Mutating a minibinder against a DUF59 domain protein

The binder covered a largely hydrophobic surface, made of loops, helix faces and a strand edge, on a DUF59 domain-containing protein from a Gammaproteobacteria bacterium. All structures and outcomes here came from computer prediction, with nothing measured in an assay.

Target sequence: MGGSAVVVSPETVRAAVGRVLDPHINVNLDEMGMVSDISIGKQGDVEVSIVFPCLGCPAYTMLKEQVRHQVSRVDGVKSVRVKVDWEGHWDRSQMSERAKLYAQQHGYRI

Starting binder, 88 residues: SFLKEIFAGMGEEERIHNRAMNRLFKRLLDEGLITEDDAWDFIDIMGPGTSYKEAVEEFLKKVGLSPEKFKEIEREALEEVKAEEAAQ

Predicted complex (target, then binder):
């Protein structure tokens, strides 16, 4: 029997991205429909692609760093790149029901 | 909270503008006129208190990109998005 190997799966990485949230409202990036792709190389190199609903939000650099931090803590991950998905466009249909309810409760029309 | 700021930017005109900006930056990247790091720099420049015009001026100077080339691609991207929105 060979030694154990740490397998990095998209689901484990997505769960790590799910820990990036606004503590006041408890909605994460995945619930916002902002994670468009997760790519995992055999060497533990992870690339997370994010589609932004709008450009120029001052929080995006902080979100990038939080994603990098959370994903880097996943066993087997050797490097993390956060990339903007410029081909995607964000659509409210990709939001979770929790995120949609929050937006509705706060009068946002997406 | 970052979600409130994102939601505040979600009006129809802002949505069309954001789609056009995505199209513009994809084209700049595809043509090799900027790098992904340059694109993140623009996102940082667009912070509070900086107008779009000011952010573009600072960005173009930093990356050495022709304002004329940028405006050409910007116009094309906006027209494409508007045509797509009108067809929906």
């Amino acid at each position: 029997m060979g030694g154990s190997a740490v397998v990095v799966s998209p689901e484990t990485v997505r769960a790590a991205v799910g820990r990036v949230l606004d503590p006041h409202i408890n909605v994460n990036l995945d619930e916002m429909g902002m994670v468009s792709d997760i790519s995992i190389g055999k060497q533990g190199d992870v690339e997370v692609s994010i589609v932004f609903p709008c450009l120029g939000c001052p929080a995006y650099t902080m979100l990038k760093e939080q994603v990098r931090h959370q994903v880097s803590r996943v066993d087997g991950v050797k490097s993390v790149r956060v990339k903007v998905d410029w081909e995607g466009h964000w659509d409210r249909s990709q939001m979770s029901e929790r995120a949609k309810l929050y937006a509705q409760q706060h009068g946002y029309r997406i | 909270s970052f979600l409130k700021e994102i939601f505040a930017g979600m009006g129809e005109e802002e949505r069309i503008h954001n789609r056009a900006m995505n199209r513009l930056f994809k084209r700049l990247l595809d043509e090799g006129l900027i790098t992904e790091d340059d694109a993140w720099d623009f996102i940082d420049i667009m912070g509070p208190g900086t107008s779009y015009k000011e952010a573009v001026e600072e960005f173009l100077k930093k990356v050495g990109l022709s304002p004329e080339k940028f405006k050409e691609i910007e116009r094309e991207a906006l027209e494409e998005v508007k045509a797509e929105e009108a067809a929906q």

In the starting model, binder helix 1 lay against target M32, P53, Y102 and their neighbors, while helices 2 and 3 gathered around target W86. Each mutant was built from the current lead and compared with it.

L3Q/F7L/E36I strongly disfavored binding in the prediction. Binder L3 had rested on target I25, V27 and M32, and binder F7 against M95, Y102 and Y108, while position 36 was peripheral. No reliable complex emerged, though a polar glutamine may have suited that greasy patch poorly.

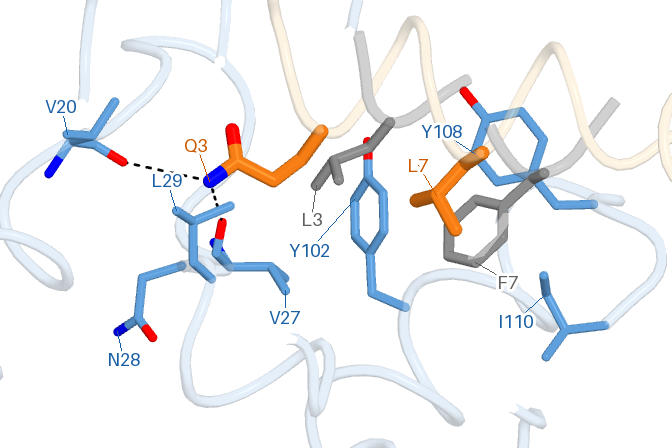
L3Q and F7L near target V27, Y102 and Y108, with old side chains gray, new ones orange and target residues blue. Dashes in these pictures mark polar contacts in a single prediction; the text follows the consensus of the predictions, so the two can differ.

With I6L/L29Y/D44N, predicted binding came out weaker. Binder I6 had touched target M34, P53 and Y60, binder L29 had leaned on W86, and binder D44 had hydrogen-bonded to T61. The mutant could not be placed with confidence, leaving the cause open.

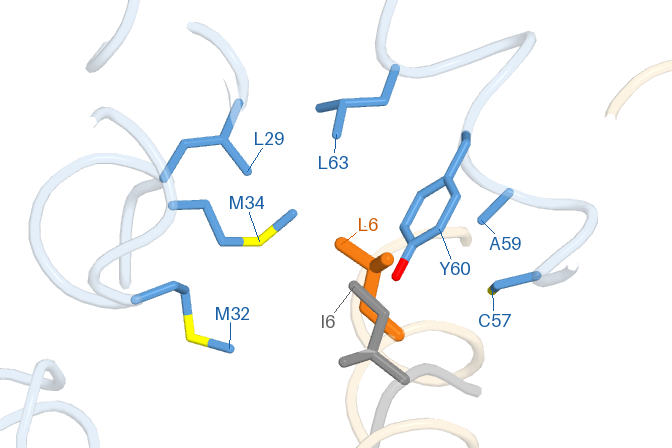
I6L beside target M32, M34 and Y60.

The M10F/K26D/A39M variant lost much of its predicted affinity. Its placement was also uncertain. Aspartate would turn binder K26's salt bridge with target E87 into a repulsion, and methionine might crowd target W86 where binder A39 had sat.

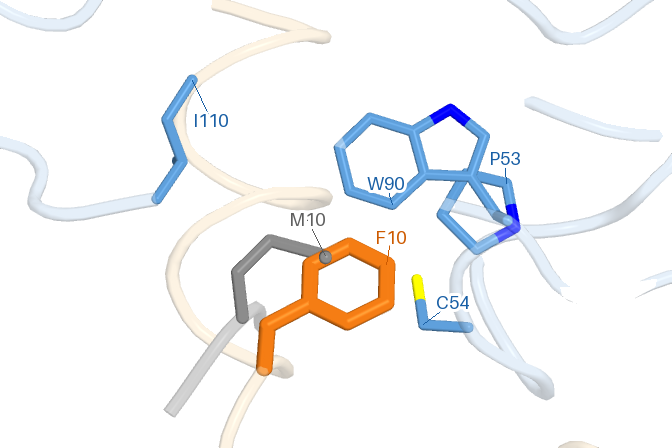
M10F near target P53, C54 and W90.

The K4F/N22Y/A39S substitutions enhanced predicted affinity, and this mutant became the current lead. Binder F4 packed against target Y108, which lysine had only grazed. Where asparagine had reached just W86, binder Y22 spread over target V51, L55, V84 and W86 and hydrogen-bonded to the F52 backbone. Binder S39 stayed small but added a hydrogen bond to W86. Any of the three could have contributed.

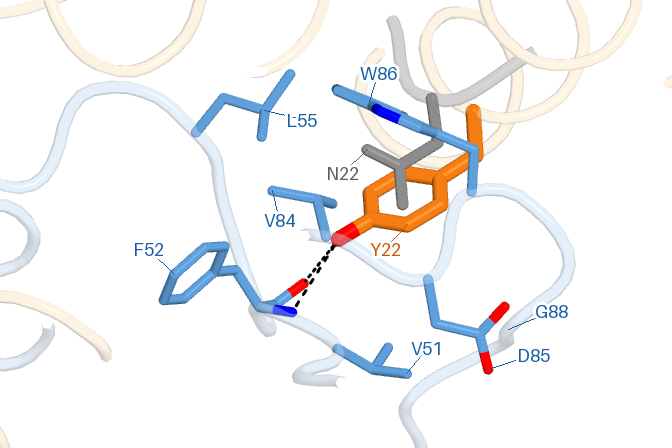
N22Y among target V51, F52, L55, V84 and W86.

I6Y/F25L/D37E was modelled as an affinity-reducing change. Binder position 6 traded target P53 for C54, and binder L25 still met W86, as phenylalanine had. However, binder E37 failed to keep the aspartate's salt bridge to target R81, and binder S39 lost its hydrogen bond. Those polar losses may explain the decline.

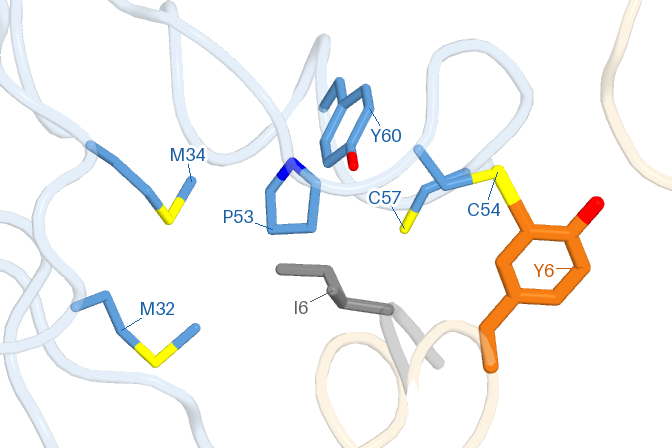
I6Y near target P53, C54 and C57.

In the I6Y/E36Q variant, the predicted interaction was roughly preserved, and the current lead stayed. Binder Y6 left target P53 for C54 and G56. At binder position 36, glutamine gave up a salt bridge to target K83, but escaped the like charge of target E47 and hydrogen-bonded to the V84 backbone. Gains and losses perhaps cancelled.

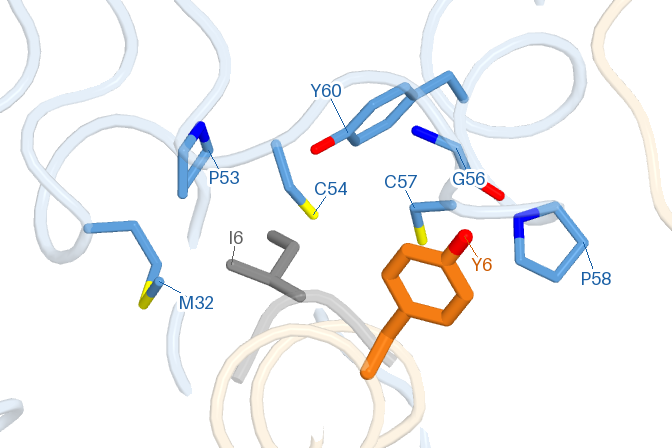
I6Y beside target C54, G56 and P58.

F7L/M46L favored binding in the model, and both mutations were carried forward. Binder L7 kept target W90 and I110 and exchanged the phenylalanine's contacts with M32 and M95 for P53. Binder L46 settled onto target L55 and G56, which methionine had only brushed, so branched side chains may have fitted these spots better. F7L had also been in the first mutant, a reminder that a losing combination does not condemn each member.

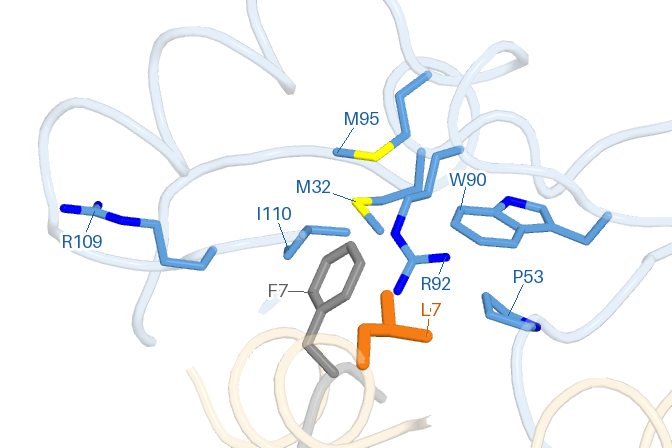
F7L among target M32, P53, W90, M95 and I110.

With E5L/F25D/K26S, computed binding came out far weaker. No trustworthy pose remained. Binder E5 had touched target Y108, but the likelier trouble lay in helix 2, where a carboxylate replaced the ring against target W86 just as the lysine paired with target E87 disappeared.

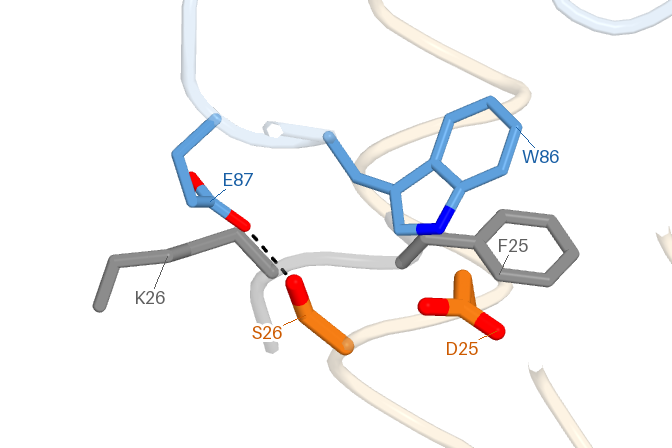
K26S and F25D next to target W86 and E87.

The N18G/F25W/K26I variant suffered a large loss of predicted affinity. Again the complex was unresolved. Glycine removed binder N18's hydrogen bonding to the backbone of target P53 and L55 and could loosen the helix. Tryptophan added bulk against target W86, and isoleucine could not pair with E87.

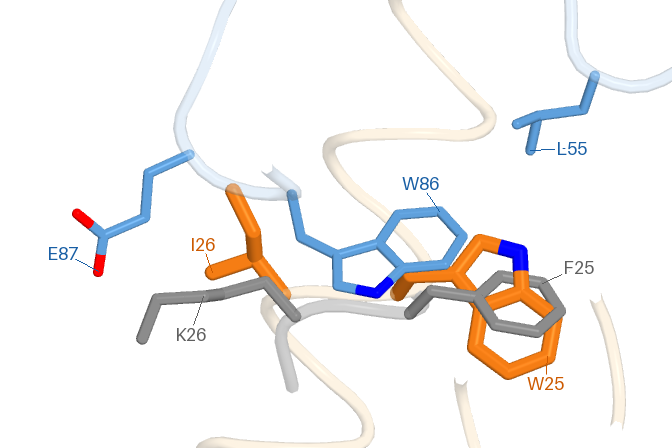
K26I and F25W near target L55, W86 and E87.

The F4A/W40Y substitutions were about neutral for predicted affinity and were not kept. In the current lead, binder F4 filled a pocket lined by target I25, M32, M95, Y102, A103, Y108 and I110, which alanine largely vacated. Binder W40 had lain between target F52, K64 and V84, hydrogen-bonding to the V82 backbone, whereas tyrosine reached only R81 and K83. The binder shifted, with its L3 picking up target I25, but the contacts do not explain why so much could be lost so cheaply.

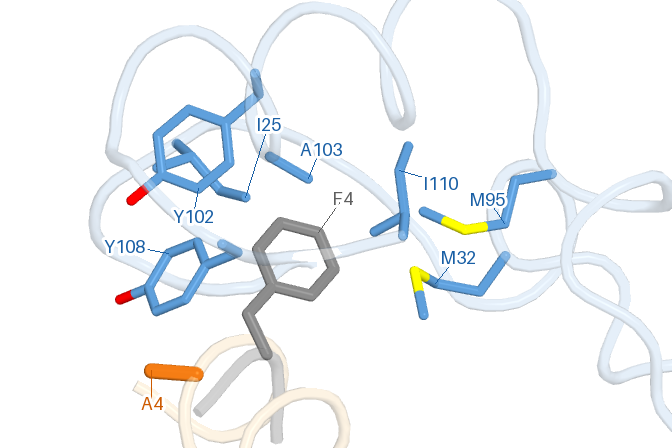
F4A in the pocket of target I25, M32, M95, Y102 and Y108.

I6Y/E36Q/D44E was an affinity-enhancing change in the prediction and became the current lead. Where isoleucine had touched target C54 and C57, binder Y6 lay along G56, C57 and P58 and hydrogen-bonded to the G56 backbone. Binder Q36 again swapped salt bridges for a bond to the target V84 backbone, while binder E44 lost the aspartate's bond to T61. I6Y/E36Q had been neutral earlier, so the difference could reflect D44E, the intervening F7L/M46L, or both.

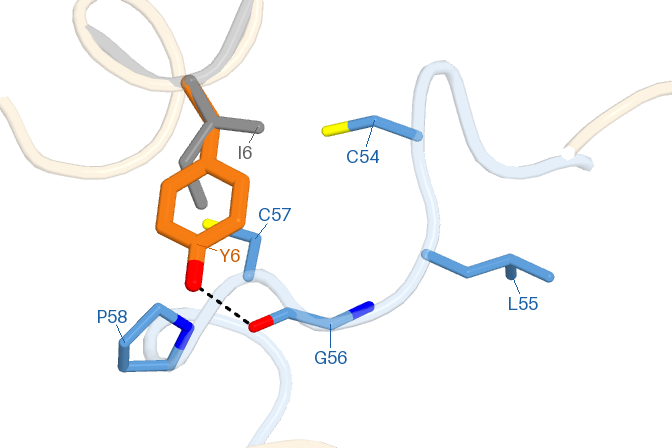
I6Y along target G56, C57 and P58.

In the L3Y/I43L/K69R variant, the modelled interaction was weakened. Binder position 3 moved off target M32 and Y60 toward P53 and C54, and binder Y6 lost its packing on G56 through P58, suggesting that the new ring displaced it. Binder position 43 traded target Y60 for L55 and V84, and position 69 stayed outside the interface.

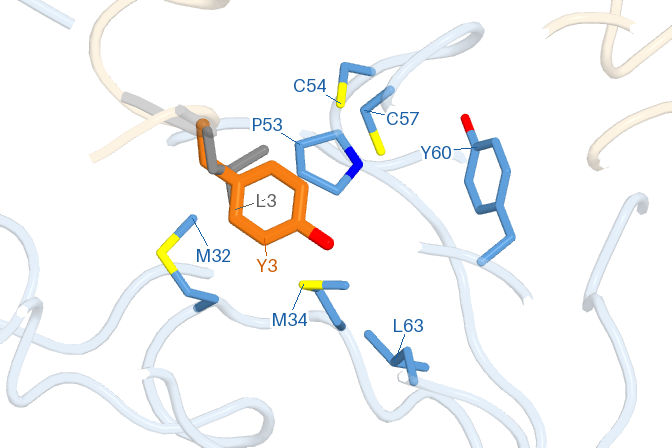
L3Y among target M32, P53, C54, C57 and Y60.

K26A/I43L/E85A had an essentially neutral influence on predicted binding, leaving the current lead in place. Binder A26 lost the salt bridge to target E87 but touched W86, binder L43 made the same trade as before, and binder position 85 made no lasting contact. The salt bridge thus looked dispensable here, and the tolerance of I43L pointed toward L3Y in the preceding loss.

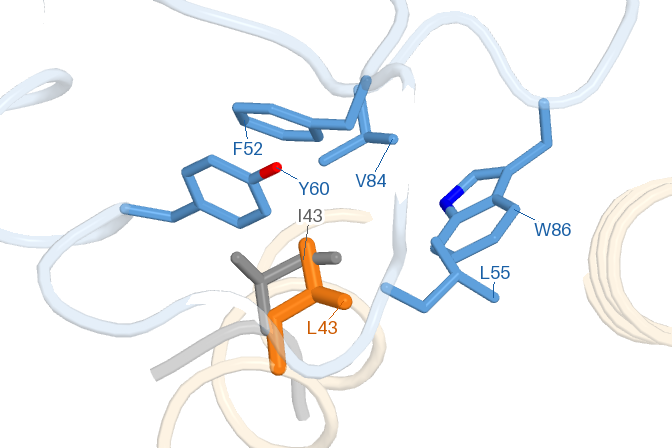
I43L among target F52, L55, Y60, V84 and W86.

With L3Y/N18I, predicted binding came out much weaker. Binder Y3 hydrogen-bonded to target D22 and Y60, yet binder S1, F2 and F4 lost contact with target I25, P58 and M32, respectively. Binder I18 lost the asparagine's light touch on target P53 through L55. Tyrosine at position 3 again seemed to unsettle helix 1, despite its new bonds.

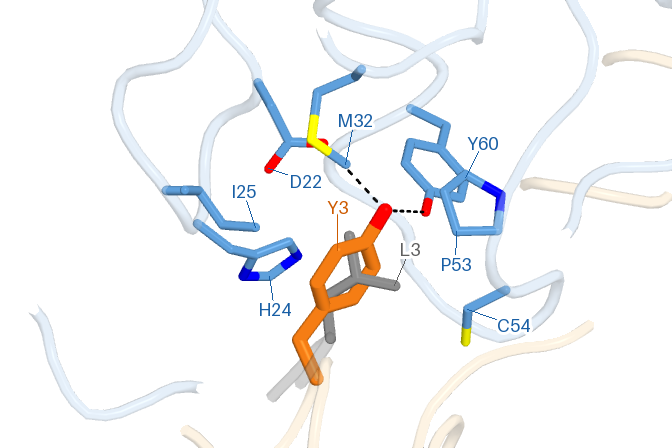
L3Y near target D22, H24, M32 and Y60, with the old binder superimposed on the new pose.

The L7R/F25H/Q36L variant lost a great deal of predicted affinity. It had no dependable pose. Arginine would bring a charge into the nonpolar site between target P53, W90 and I110, histidine would offer target W86 a more polar partner, and leucine could not make glutamine's bond to the V84 backbone.

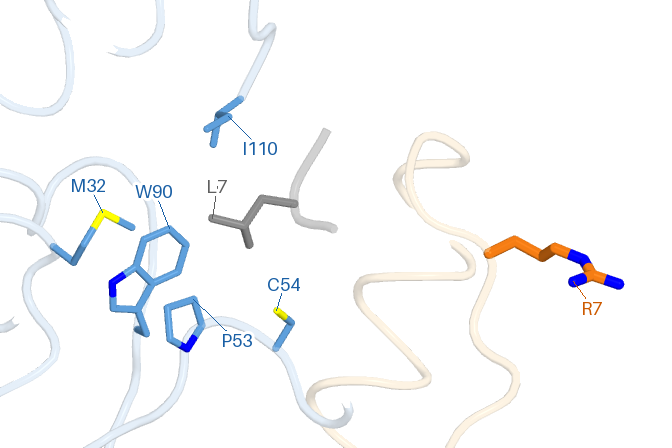
L7R near target P53, W90 and I110, with the variant superimposed on the earlier design's pose.

The F4L/M21G/Q36N substitutions sharply reduced predicted affinity. Binder L4 stayed in the pocket but no longer reached target M95, A103 or I110. Binder G21 lost most of the methionine's packing on target L55, while binder N36 kept the glutamine's contacts. Since alanine at position 4 had been tolerated alongside W40Y, pocket filling alone is an unconvincing explanation, and glycine within helix 2 may have mattered.

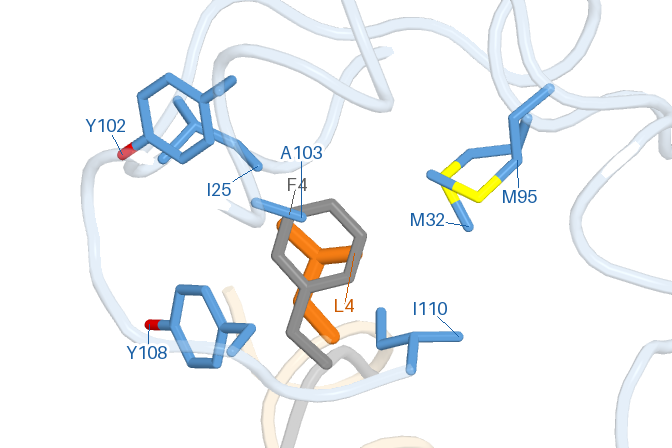
F4L among target I25, M32, M95, Y102, Y108 and I110.

The best design overall was K4F/I6Y/F7L/N22Y/E36Q/A39S/D44E/M46L, with a confidently modelled interface and far better predicted binding than the start.

Final binder: SFLFEYLAGMGEEERIHNRAMYRLFKRLLDEGLITQDDSWDFIEILGPGTSYKEAVEEFLKKVGLSPEKFKEIEREALEEVKAEEAAQ

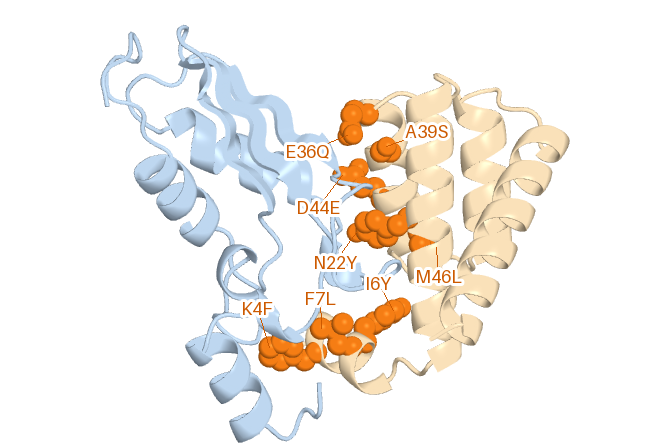
The final complex, with the target pale blue, the binder pale orange and side chains that differ from the start as orange spheres.

For this target, the predictions favor hydrophobic packing edged with hydrogen bonds to exposed backbone, although the mutations always came in groups and individual preferences remain inferences. On binder helix 1, they favor leucine at 3 against target M32 and Y60, tyrosine at 6 along G56 through P58, and leucine at 7 between P53 and W90. Binder F4 filled the pocket by target Y102 and Y108, though neither it nor binder W40 proved indispensable.

Around target W86, the favored binder residues were a tyrosine at 22 that also bonded to the F52 backbone, phenylalanine at 25, a small serine at 39, and isoleucine or leucine at 43. Binder M21 and L46 covered target L55, and an amide at binder 36 reached the V84 backbone.

The predictions argue against tyrosine or glutamine at binder position 3, a charge at 7, an acid facing target E87, and glycine in helix 2. Every mutant that replaced binder F25 also fared worse, making it a residue best left alone.